The binder covers a surface of the DUF1922 domain-containing protein from Thermoprotei that runs from a largely hydrophobic stretch of strand to a helix rich in charged residues near the C-terminus. The binder is an antibody Fv with a heavy chain (HC) and a light chain (LC).

Target sequence: MLVSARYRCVVCGRVFPKGQGIVLSYGDLTLSFHSSRCASRFFKSLVERVPREELKGYVKKIMEEYEEALSQREKARAKKI

Starting design: VH: DVQLKQSGPGLVQPSQSLSITCTVSGFSLTSSGVHWVRQSPGKGLEWLGVIQDGGLIIYNAAFISRLTISKDNSKSQVFFKMNSLQANDTGIYYCGRSEDLKGMDYWGQGTSVTVSS VL: DIQMTQTTSSLSASLGDRVTISCRASQDGVPGANWYQQKPDGTVKLLIYYAAKLQSGVPSRFSGSGSGTDYSLTISNLEQEDIATYFCQQQGPFQVTFGGGTKLEIK

Computed backbone of the complex, before any changes:
């Protein structure tokens, strides 16, 4: 009865049905990717185009979050012994 | 004190829509995102989507055709709307603060939803 | 998607016991599993994140371990208030998945 949503990958143009792929929403924008590889290409391009000063704080915060997570992961591995 | 308070209807007719409002306090929606999760007797906990502090929304692909998540930062409210409910959508719906890699550190009280036949 | 499997759906133990709940991920999900407690009244709390880090305000009798695909939650000196269902969870880049839960009962 209801028509399934179909999406077009914004990177490669491949059409895919709902339940597959990666679909993100940002305001009025829909970012549809049929694969993680296409998503990676898109976000690489995005990061390359944004002025460094606008991203610097976010890059540092994300690096620090992963550094903490990796440190805790090493501690968790040691406890398992 | 971080709190997420949920409101919305408890009893829903088949094929109707579910709307839940998650009102947050103790943090800003511009600093943390909000996840939506449901729990059903047959499927346990199921992630439905997230609206992040920067405004990016990620939906569980299985729900994207009938689910809309939105927010109003100035009112500290996150809105959940799901269409075309069926009996297997019966369950408890939760919102929770997104702490990125840490998952959901604070949860709402839950909204019990029954979809009657 | 990363699938999280808790093969033990329920578990009975005595007060004072040490209990271990297992969770397996279908693939390594950095940084590791998080653990949640759902009380019978439906309230849910984060216990452990990054596989082993204790959330603020959580009793030290809770601990987490593991890495890669195999994770465990351990409760030492089991107390009556620990009656709950315990879920593991993994953060994927575009999805979140939970284990099926392990219900803990005190006999």
């Amino acid at each position: 009865m209801l028509v399934s949503a179909r999406y077009r990958c914004v990177v490669c143009g491949r059409v895919f049905p709902k339940g597959q792929g990666i679909v993100l929403s940002y305001g009025d924008l829909t970012l549809s990717f049929h694969s993680s590889r296409c998503a990676s290409r898109f976000f690489k391009s995005l990061v390359e185009r944004v002025p460094r000063e606008e991203l610097k704080g976010y890059v540092k915060k994300i690096m620090e979050e992963y550094e903490e997570a990796l440190s805790q992961r090493e501690k968790a591995r040691a406890k398992k012994i | 004190d971080v709190q997420l308070k949920q409101s919305g209807p408890g009893l829903v007719q088949p094929s109707q829509s579910l709307s839940i409002t998650c009102t947050v306090s103790g943090f800003s929606l511009t600093s943390s995102g909000v996840h939506w999760v449901r729990q059903s007797p047959g499927k346990g906990l199921e992630w439905l989507g997230v609206i992040q502090d920067g405004g990016l929304i990620i939906y569980n692909a299985a729900f994207i055709s009938r689910l809309t998540i939105s927010k109003d930062n100035s009112k500290s409210q996150v809105f959940f709307k799901m269409n075309s409910l069926q009996a297997n959508d019966t369950g408890i719906y939760y919102c929770g603060r997104s702490e990125d890699l840490k998952g959901m550190d604070y949860w709402g009280q839950g909204t019990s939803v029954t979809v009657s036949s | 998607d990363i699938q999280m499997t808790q093969t033990t759906s329920s578990l009975s133990a005595s007060l004072g016991d040490r209990v271990t709940i297992s969770c397996r991920a279908s693939q390594d999900g950095v940084p590791g599993a998080n653990w949640y407690q759902q009380k019978p009244d439906g309230t849910v709390k984060l216990l452990i994140y990054y596989a082993a880090k204790l959330q603020s305000g959580v009793p030290s009798r809770f601990s987490g371990s593991g890495s890669g695909t195999d994770y465990s939650l351990t409760i030492s000196n089991l107390e009556q208030e620990d009656i709950a269902t315990y879920f593991c969870q993994q953060q994927g880049p575009f999805q979140v998945t939970f284990g099926g839960g392990t219900k803990l009962e005190i006999k």

Numbering runs sequentially along each chain rather than following an antibody scheme, and residues without an HC or LC label belong to the target. All structures here are predicted, and every verdict on binding is computed from their interfaces, not measured.

At the start, HC CDR-H2 lies along Leu24, Ser25 and Tyr26, and HC Ile57 makes a backbone hydrogen bond with Ser25. On the helix, HC Leu101 rests against Tyr66, LC Asp28 forms a salt bridge with Arg73, and LC CDR-L2 spans Glu68 to Ala76. Each candidate is made from the template, the best design so far, and compared with it.

## Candidate 1

LC Phe94Tyr is strongly disfavored by the calculation. In the template, this CDR-L3 phenylalanine sits against Ile22, Leu24 and Ala39, a nonpolar patch. Tyrosine adds a hydroxyl that could be costly to bury there, but the candidate has no reliable pose in which to check this. The starting design remains the template.

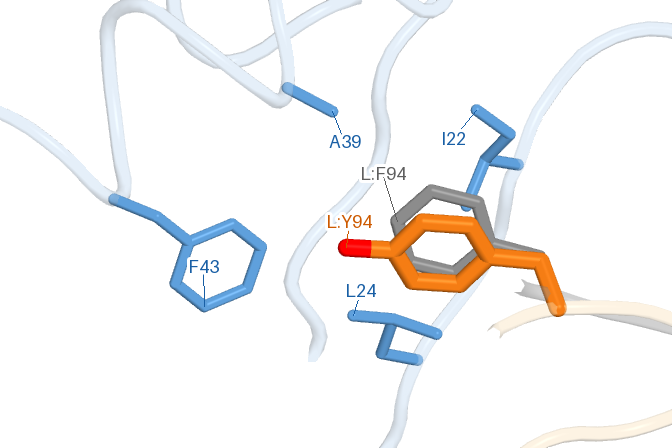
LC Phe94Tyr overlaid on the template's pose near Ile22, Leu24, Ala39 and Phe43, with the old side chain gray, the new one orange and target residues blue. In every panel, a dashed line is a polar contact in that particular model; only those that persist from model to model count as bonds in the text.

## Candidate 2

With HC Leu56Ala + LC Tyr50Leu, the design is far less likely to bind, by the model. HC Leu56 in CDR-H2 covers Leu24 and Tyr26, while LC Tyr50 in CDR-L2 lies over Glu68, Ala69 and Gln72. Both replacements shrink a side chain that makes contact, and the complex can no longer be placed with confidence. Either or both may be responsible, and neither is kept.

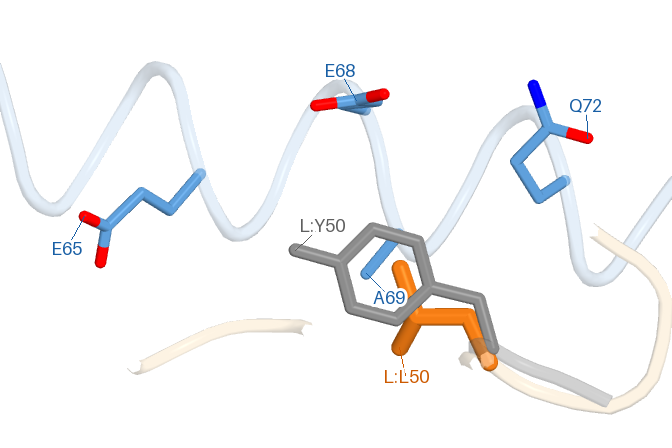
LC Tyr50Leu superimposed on the template's pose, with Glu65, Glu68, Ala69 and Gln72.

## Candidate 3

The calculation heavily disfavors LC Tyr50Asp. A broad ring over Glu68, Ala69 and Gln72 gives way to a short acid, and no dependable pose emerges. Lost packing is a plausible cause, perhaps compounded by a negative charge near Glu68. The template keeps its tyrosine.

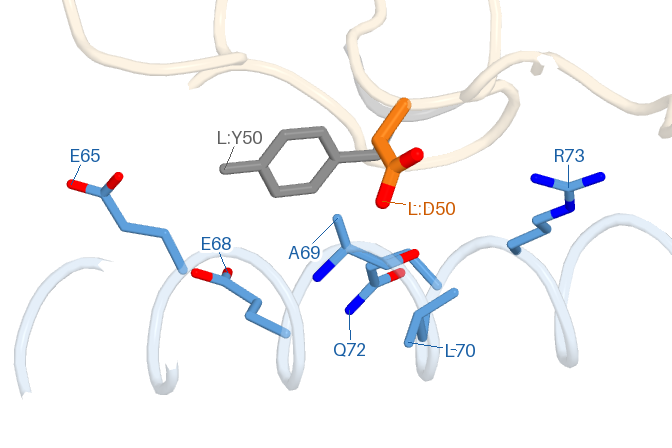
LC Tyr50Asp set into the template's pose beside Glu65, Glu68, Ala69, Leu70, Gln72 and Arg73.

## Candidate 4

LC Val30Gln + LC Ala33Pro is more likely to bind, by the model. Both sites are in CDR-L1. LC Val30 only grazes Arg73, whereas the longer, polar glutamine lies against it. LC position 33 has no lasting contact as alanine or proline, though proline may stiffen the loop.

The LC framework also engages the end of the helix: LC Ser65 meets Lys79, and LC Gly66 forms backbone hydrogen bonds with Ala76 and Arg77. These gains seem to outweigh the lost packing of HC Ile64 on Tyr7 and LC Pro31 on Ala69. The credit cannot be divided between the replacements, and both enter the template.

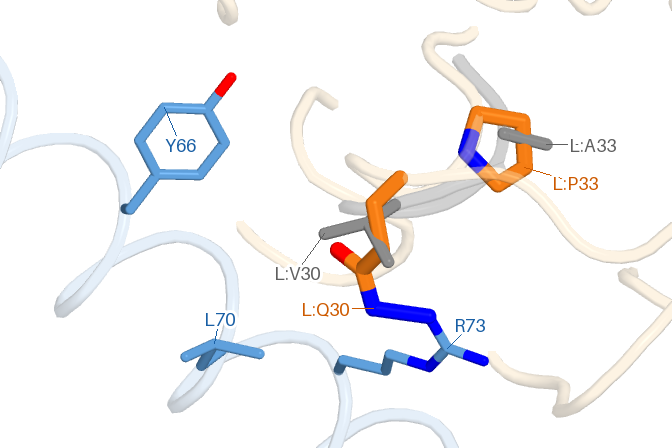
LC Val30Gln + LC Ala33Pro, shown with Tyr66, Leu70 and Arg73.

## Candidate 5

LC Pro31Val + LC Phe94Tyr is disfavored by a wide margin in the calculation. LC Pro31 now only brushes Ala69, although its ring may help shape CDR-L1, and LC Phe94 contacts Ile22 and Leu24. The candidate's placement is uncertain. Since LC Phe94Tyr has already had this effect alone, the result says little about the valine. The pair is dropped.

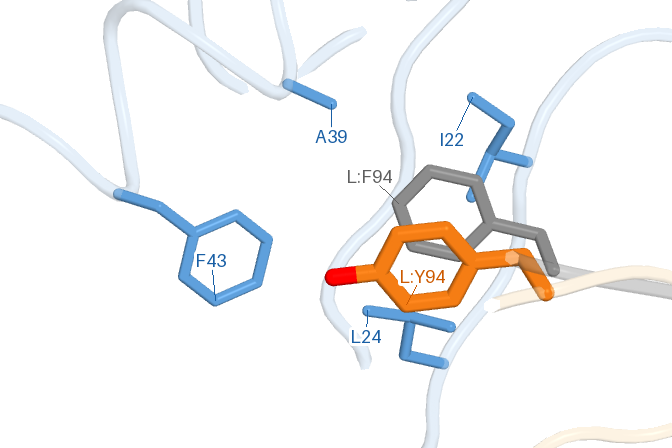
LC Phe94Tyr overlaid on the template's pose among Ile22, Leu24, Ala39 and Phe43.

## Candidate 6

LC Phe94Tyr, alone on the current template, leaves the design much less likely to bind, by the model. The phenylalanine's packing against Ile22 and Leu24 again gives way to an unresolved pose. The two accepted CDR-L1 replacements are thus not enough to accommodate tyrosine, and the template stands.

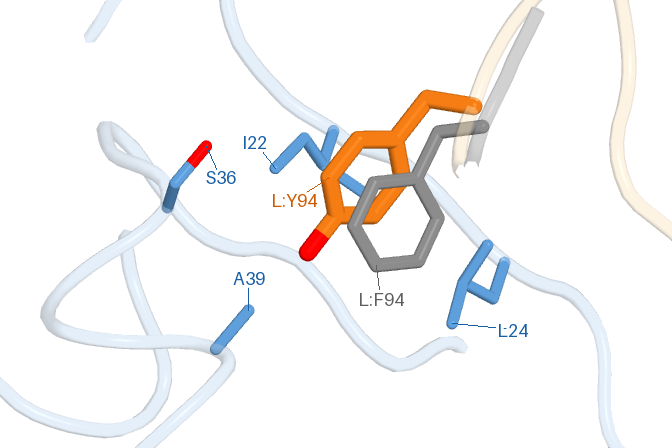
LC Phe94Tyr placed in the template's pose, with Ile22, Leu24, Ser36 and Ala39.

## Candidate 7

HC Ile58Trp fares far worse than the template in the calculation. This CDR-H2 isoleucine rests on Leu24, next to the backbone pairing between HC Ile57 and Ser25. A bulky indole may crowd that close approach, though the model offers no trustworthy arrangement to confirm it. Isoleucine stays.

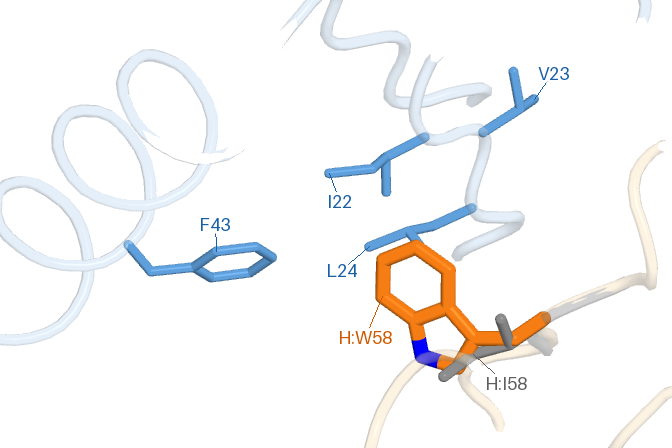
HC Ile58Trp superimposed on the template's pose near Ile22, Val23, Leu24 and Phe43.

## Candidate 8

The calculation favors HC Gly55Glu. The glycine, in CDR-H2, skims Ser25, and the glutamate makes only marginal contact with Ser25 and Gly27. No new salt bridge or hydrogen bond appears, so the contacts do not explain the gain. A restriction on the loop's flexibility is one possibility. HC Glu55 joins the template.

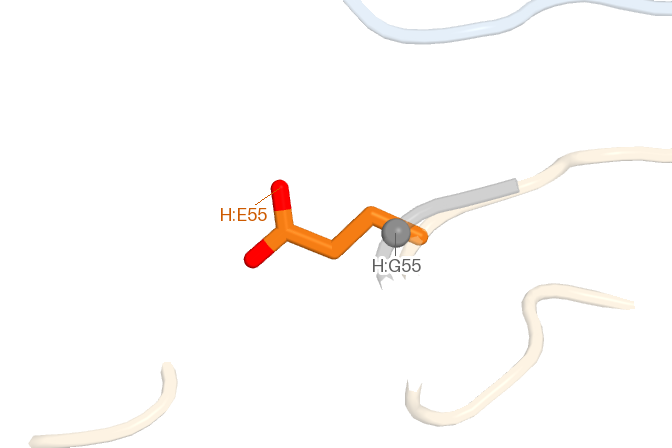
HC Gly55Glu, with no target residue close enough to be drawn.

## Candidate 9

With HC Asp100Gly + LC Phe94Tyr, binding becomes more likely, by the model. In the template, HC Asp100 of CDR-H3 forms a salt bridge with Lys61 but also presses against Glu65, a like charge. Glycine gives up the bridge and removes the repulsion, leaving only a faint touch on Glu65. LC Tyr94 keeps the contacts with Ile22 and Leu24, though not the one that phenylalanine makes with Ala39 in this template.

Tyrosine can therefore fit here, and a buried hydroxyl cannot by itself account for the earlier losses. Relief of the charge conflict may drive the gain, but HC Asp100Gly is not tested alone, and HC Glu55 is also new since the last trial of tyrosine. Both replacements are carried forward.

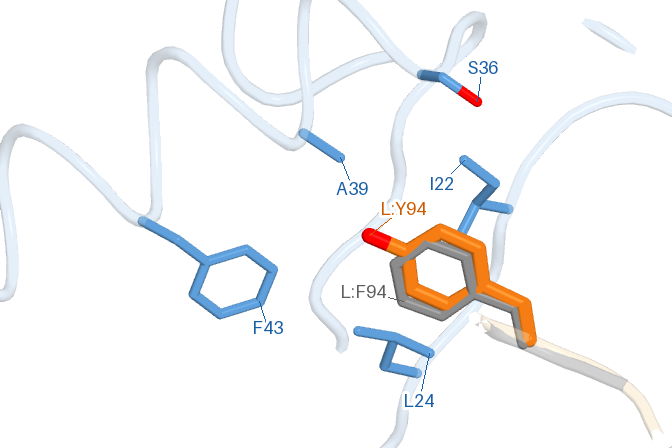
LC Phe94Tyr with Ile22, Leu24, Ser36, Ala39 and Phe43.

## Candidate 10

HC Gly33Ala + LC Gln91Asn is about as likely to bind as the template, by the model. Neither site, in CDR-H1 and CDR-L3 respectively, holds a persistent contact with the target before or after. Adding a methyl group at one and shortening an amide side chain at the other appear to leave the interface alone. Neither is adopted.

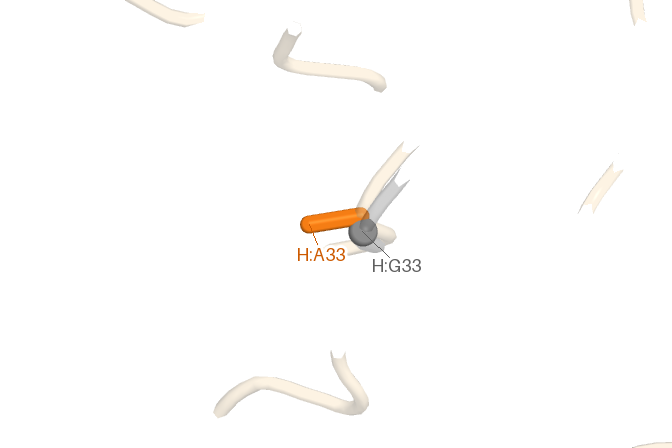
HC Gly33Ala, with no target residue within drawing range.

## Candidate 11

The calculation is essentially indifferent to HC Gly54Ser. Glycine and serine alike make only glancing contact with Tyr26, so this CDR-H2 site seems to have room for a small side chain but little use for it. A backbone hydrogen bond appears elsewhere, between LC Gly29 and Arg73, without a net benefit. The template is unchanged.

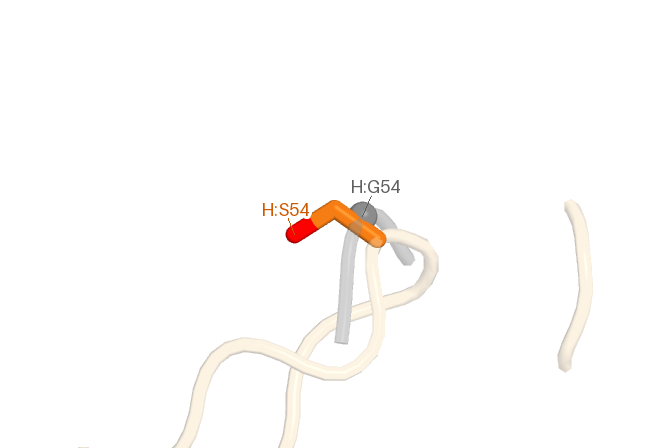
HC Gly54Ser, with no target residue near enough to show.

## Candidate 12

LC Ala52Met + LC Lys53Ser is disfavored by the calculation. Locally, little changes in CDR-L2: methionine meets Gln72, Lys75 and Ala76 just as alanine does, and serine, like lysine, both contacts and hydrogen bonds to Gln72. Further along the helix, however, LC Ser65 loses Lys79, and LC Gly66 loses its backbone hydrogen bonds with Ala76 and Arg77. The larger methionine may hold the helix away from the framework, but the serine could also contribute. Both are set aside.

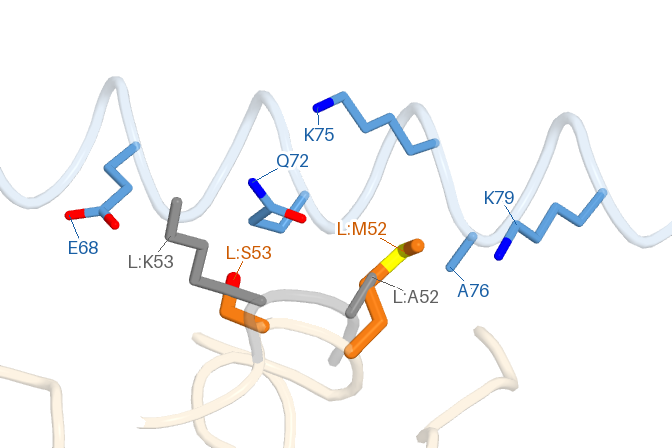
LC Ala52Met + LC Lys53Ser alongside Glu68, Gln72, Lys75, Ala76 and Lys79.

## Candidate 13

HC Leu56Tyr + LC Tyr94Ala makes binding much less likely, by the model. The first puts a larger ring where leucine fits against Leu24 and Tyr26, and the second strips the ring from Ile22 and Leu24. Both alter the packing around Leu24, and no convincing pose results. Crowding, a cavity or both could be the cause. The template retains HC Leu56 and LC Tyr94.

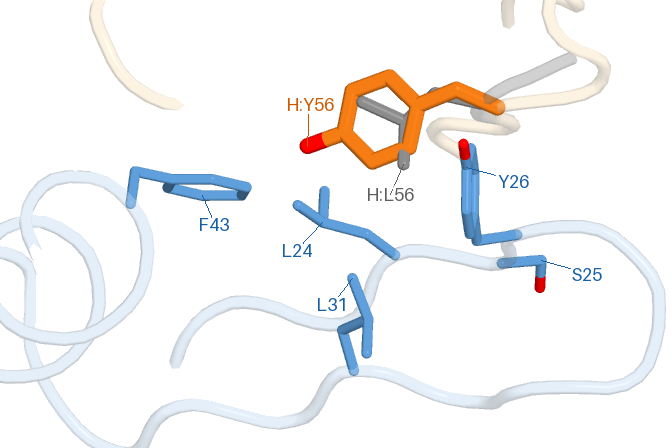
HC Leu56Tyr overlaid on the template's pose, with Leu24, Ser25, Tyr26, Leu31 and Phe43.

## Candidate 14

HC Gly100Arg comes out roughly level with the template in the calculation. Arginine might be expected to pair with Glu65, which glycine only skims, yet it settles on no target residue. HC Glu55 gains a backbone hydrogen bond with Gly27, to no overall advantage. Avoiding a negative charge here may matter more than supplying a positive one. Glycine is retained.

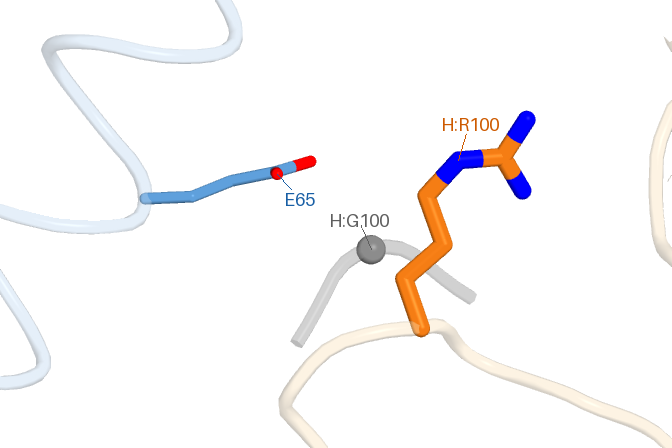
HC Gly100Arg shown with Glu65.

## Candidate 15

The calculation strongly disfavors HC Glu55Thr + HC Gly100Asn. In the template, HC Glu55 lightly touches Ser25, Tyr26 and Gly27, and HC Gly100 lightly touches Glu65. Such slight contacts do not explain why the pose becomes unreliable. Since HC position 100 accepts both glycine and arginine, a branched threonine distorting CDR-H2 is a reasonable suspect, but asparagine is not cleared. Neither is kept.

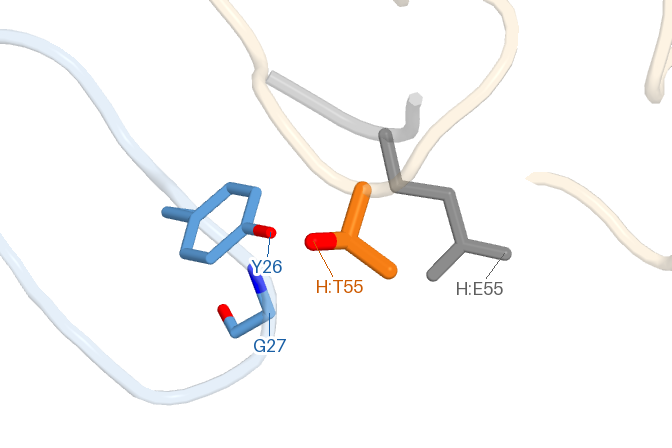
HC Glu55Thr set into the template's pose near Tyr26 and Gly27.

## Candidate 16

By the model, LC Tyr50Ala is far less likely to bind. Alanine still reaches Ala69 but gives up Glu68 and Gln72. Its neighbors loosen too: LC Ala52 loses Lys75 and Ala76, and LC Lys53 loses its backbone hydrogen bond to Gln72. A new backbone hydrogen bond from LC Pro31 to Arg73 and a contact between LC Tyr94 and Ala39 do not compensate. The ring appears to seat CDR-L2 on the helix, which also fits the leucine and aspartate results. The template stays as it is.

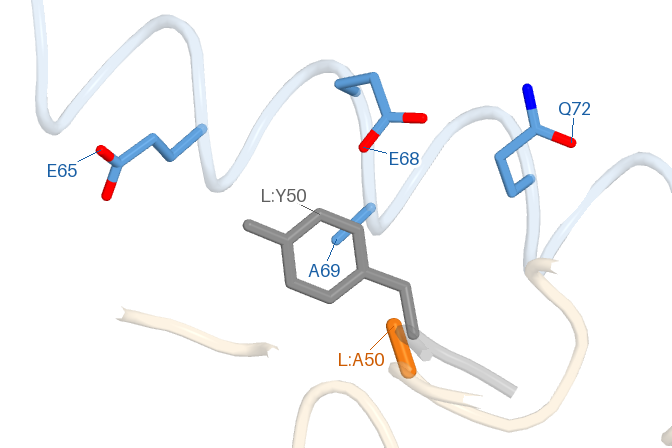
LC Tyr50Ala with Glu65, Glu68, Ala69 and Gln72.

## What the predictions favor

The best design is candidate 9, which carries HC Gly55Glu + HC Asp100Gly + LC Val30Gln + LC Ala33Pro + LC Phe94Tyr. It has a confidently predicted interface and is far more likely to bind than the starting design, by the model.

Final design: VH: DVQLKQSGPGLVQPSQSLSITCTVSGFSLTSSGVHWVRQSPGKGLEWLGVIQDGELIIYNAAFISRLTISKDNSKSQVFFKMNSLQANDTGIYYCGRSEGLKGMDYWGQGTSVTVSS VL: DIQMTQTTSSLSASLGDRVTISCRASQDGQPGPNWYQQKPDGTVKLLIYYAAKLQSGVPSRFSGSGSGTDYSLTISNLEQEDIATYFCQQQGPYQVTFGGGTKLEIK

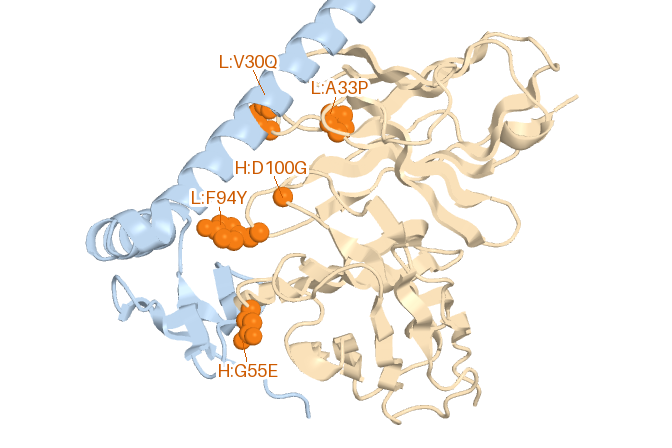
The whole final complex, with the target pale blue, the binder pale orange and the side chains that differ from the start as orange spheres.

On the strand, the predictions favor medium-sized aliphatic residues at HC Leu56 and HC Ile58 around Leu24, flanking the backbone pairing of HC Ile57 with Ser25. Glutamate is preferred to glycine at HC position 55, for reasons the contacts leave open. An aromatic ring at LC position 94 covers Ile22 and Leu24, with tyrosine accepted only in designs that carry HC Glu55 and lack HC Asp100. At the edge, HC Ser65 hydrogen bonds to Lys18.

On the helix, the clearest preference is for the broad ring of LC Tyr50 across Glu68, Ala69 and Gln72. The favored design also places hydrophobic HC Leu101 on Tyr66, and acidic LC Asp28 and polar LC Gln30 at Arg73. It keeps the small LC Ala52 with LC Lys53, and brings LC Ser65, LC Gly66 and LC Ser67 against the stretch from Ala76 to Lys80.

The predictions argue against shrinking LC Tyr50 and against tryptophan at HC position 58. More tentatively, because the evidence comes from paired replacements, they discourage resizing HC Leu56, removing the ring at LC position 94, adding bulk at LC position 52, and placing an acid at HC position 100 beside Glu65.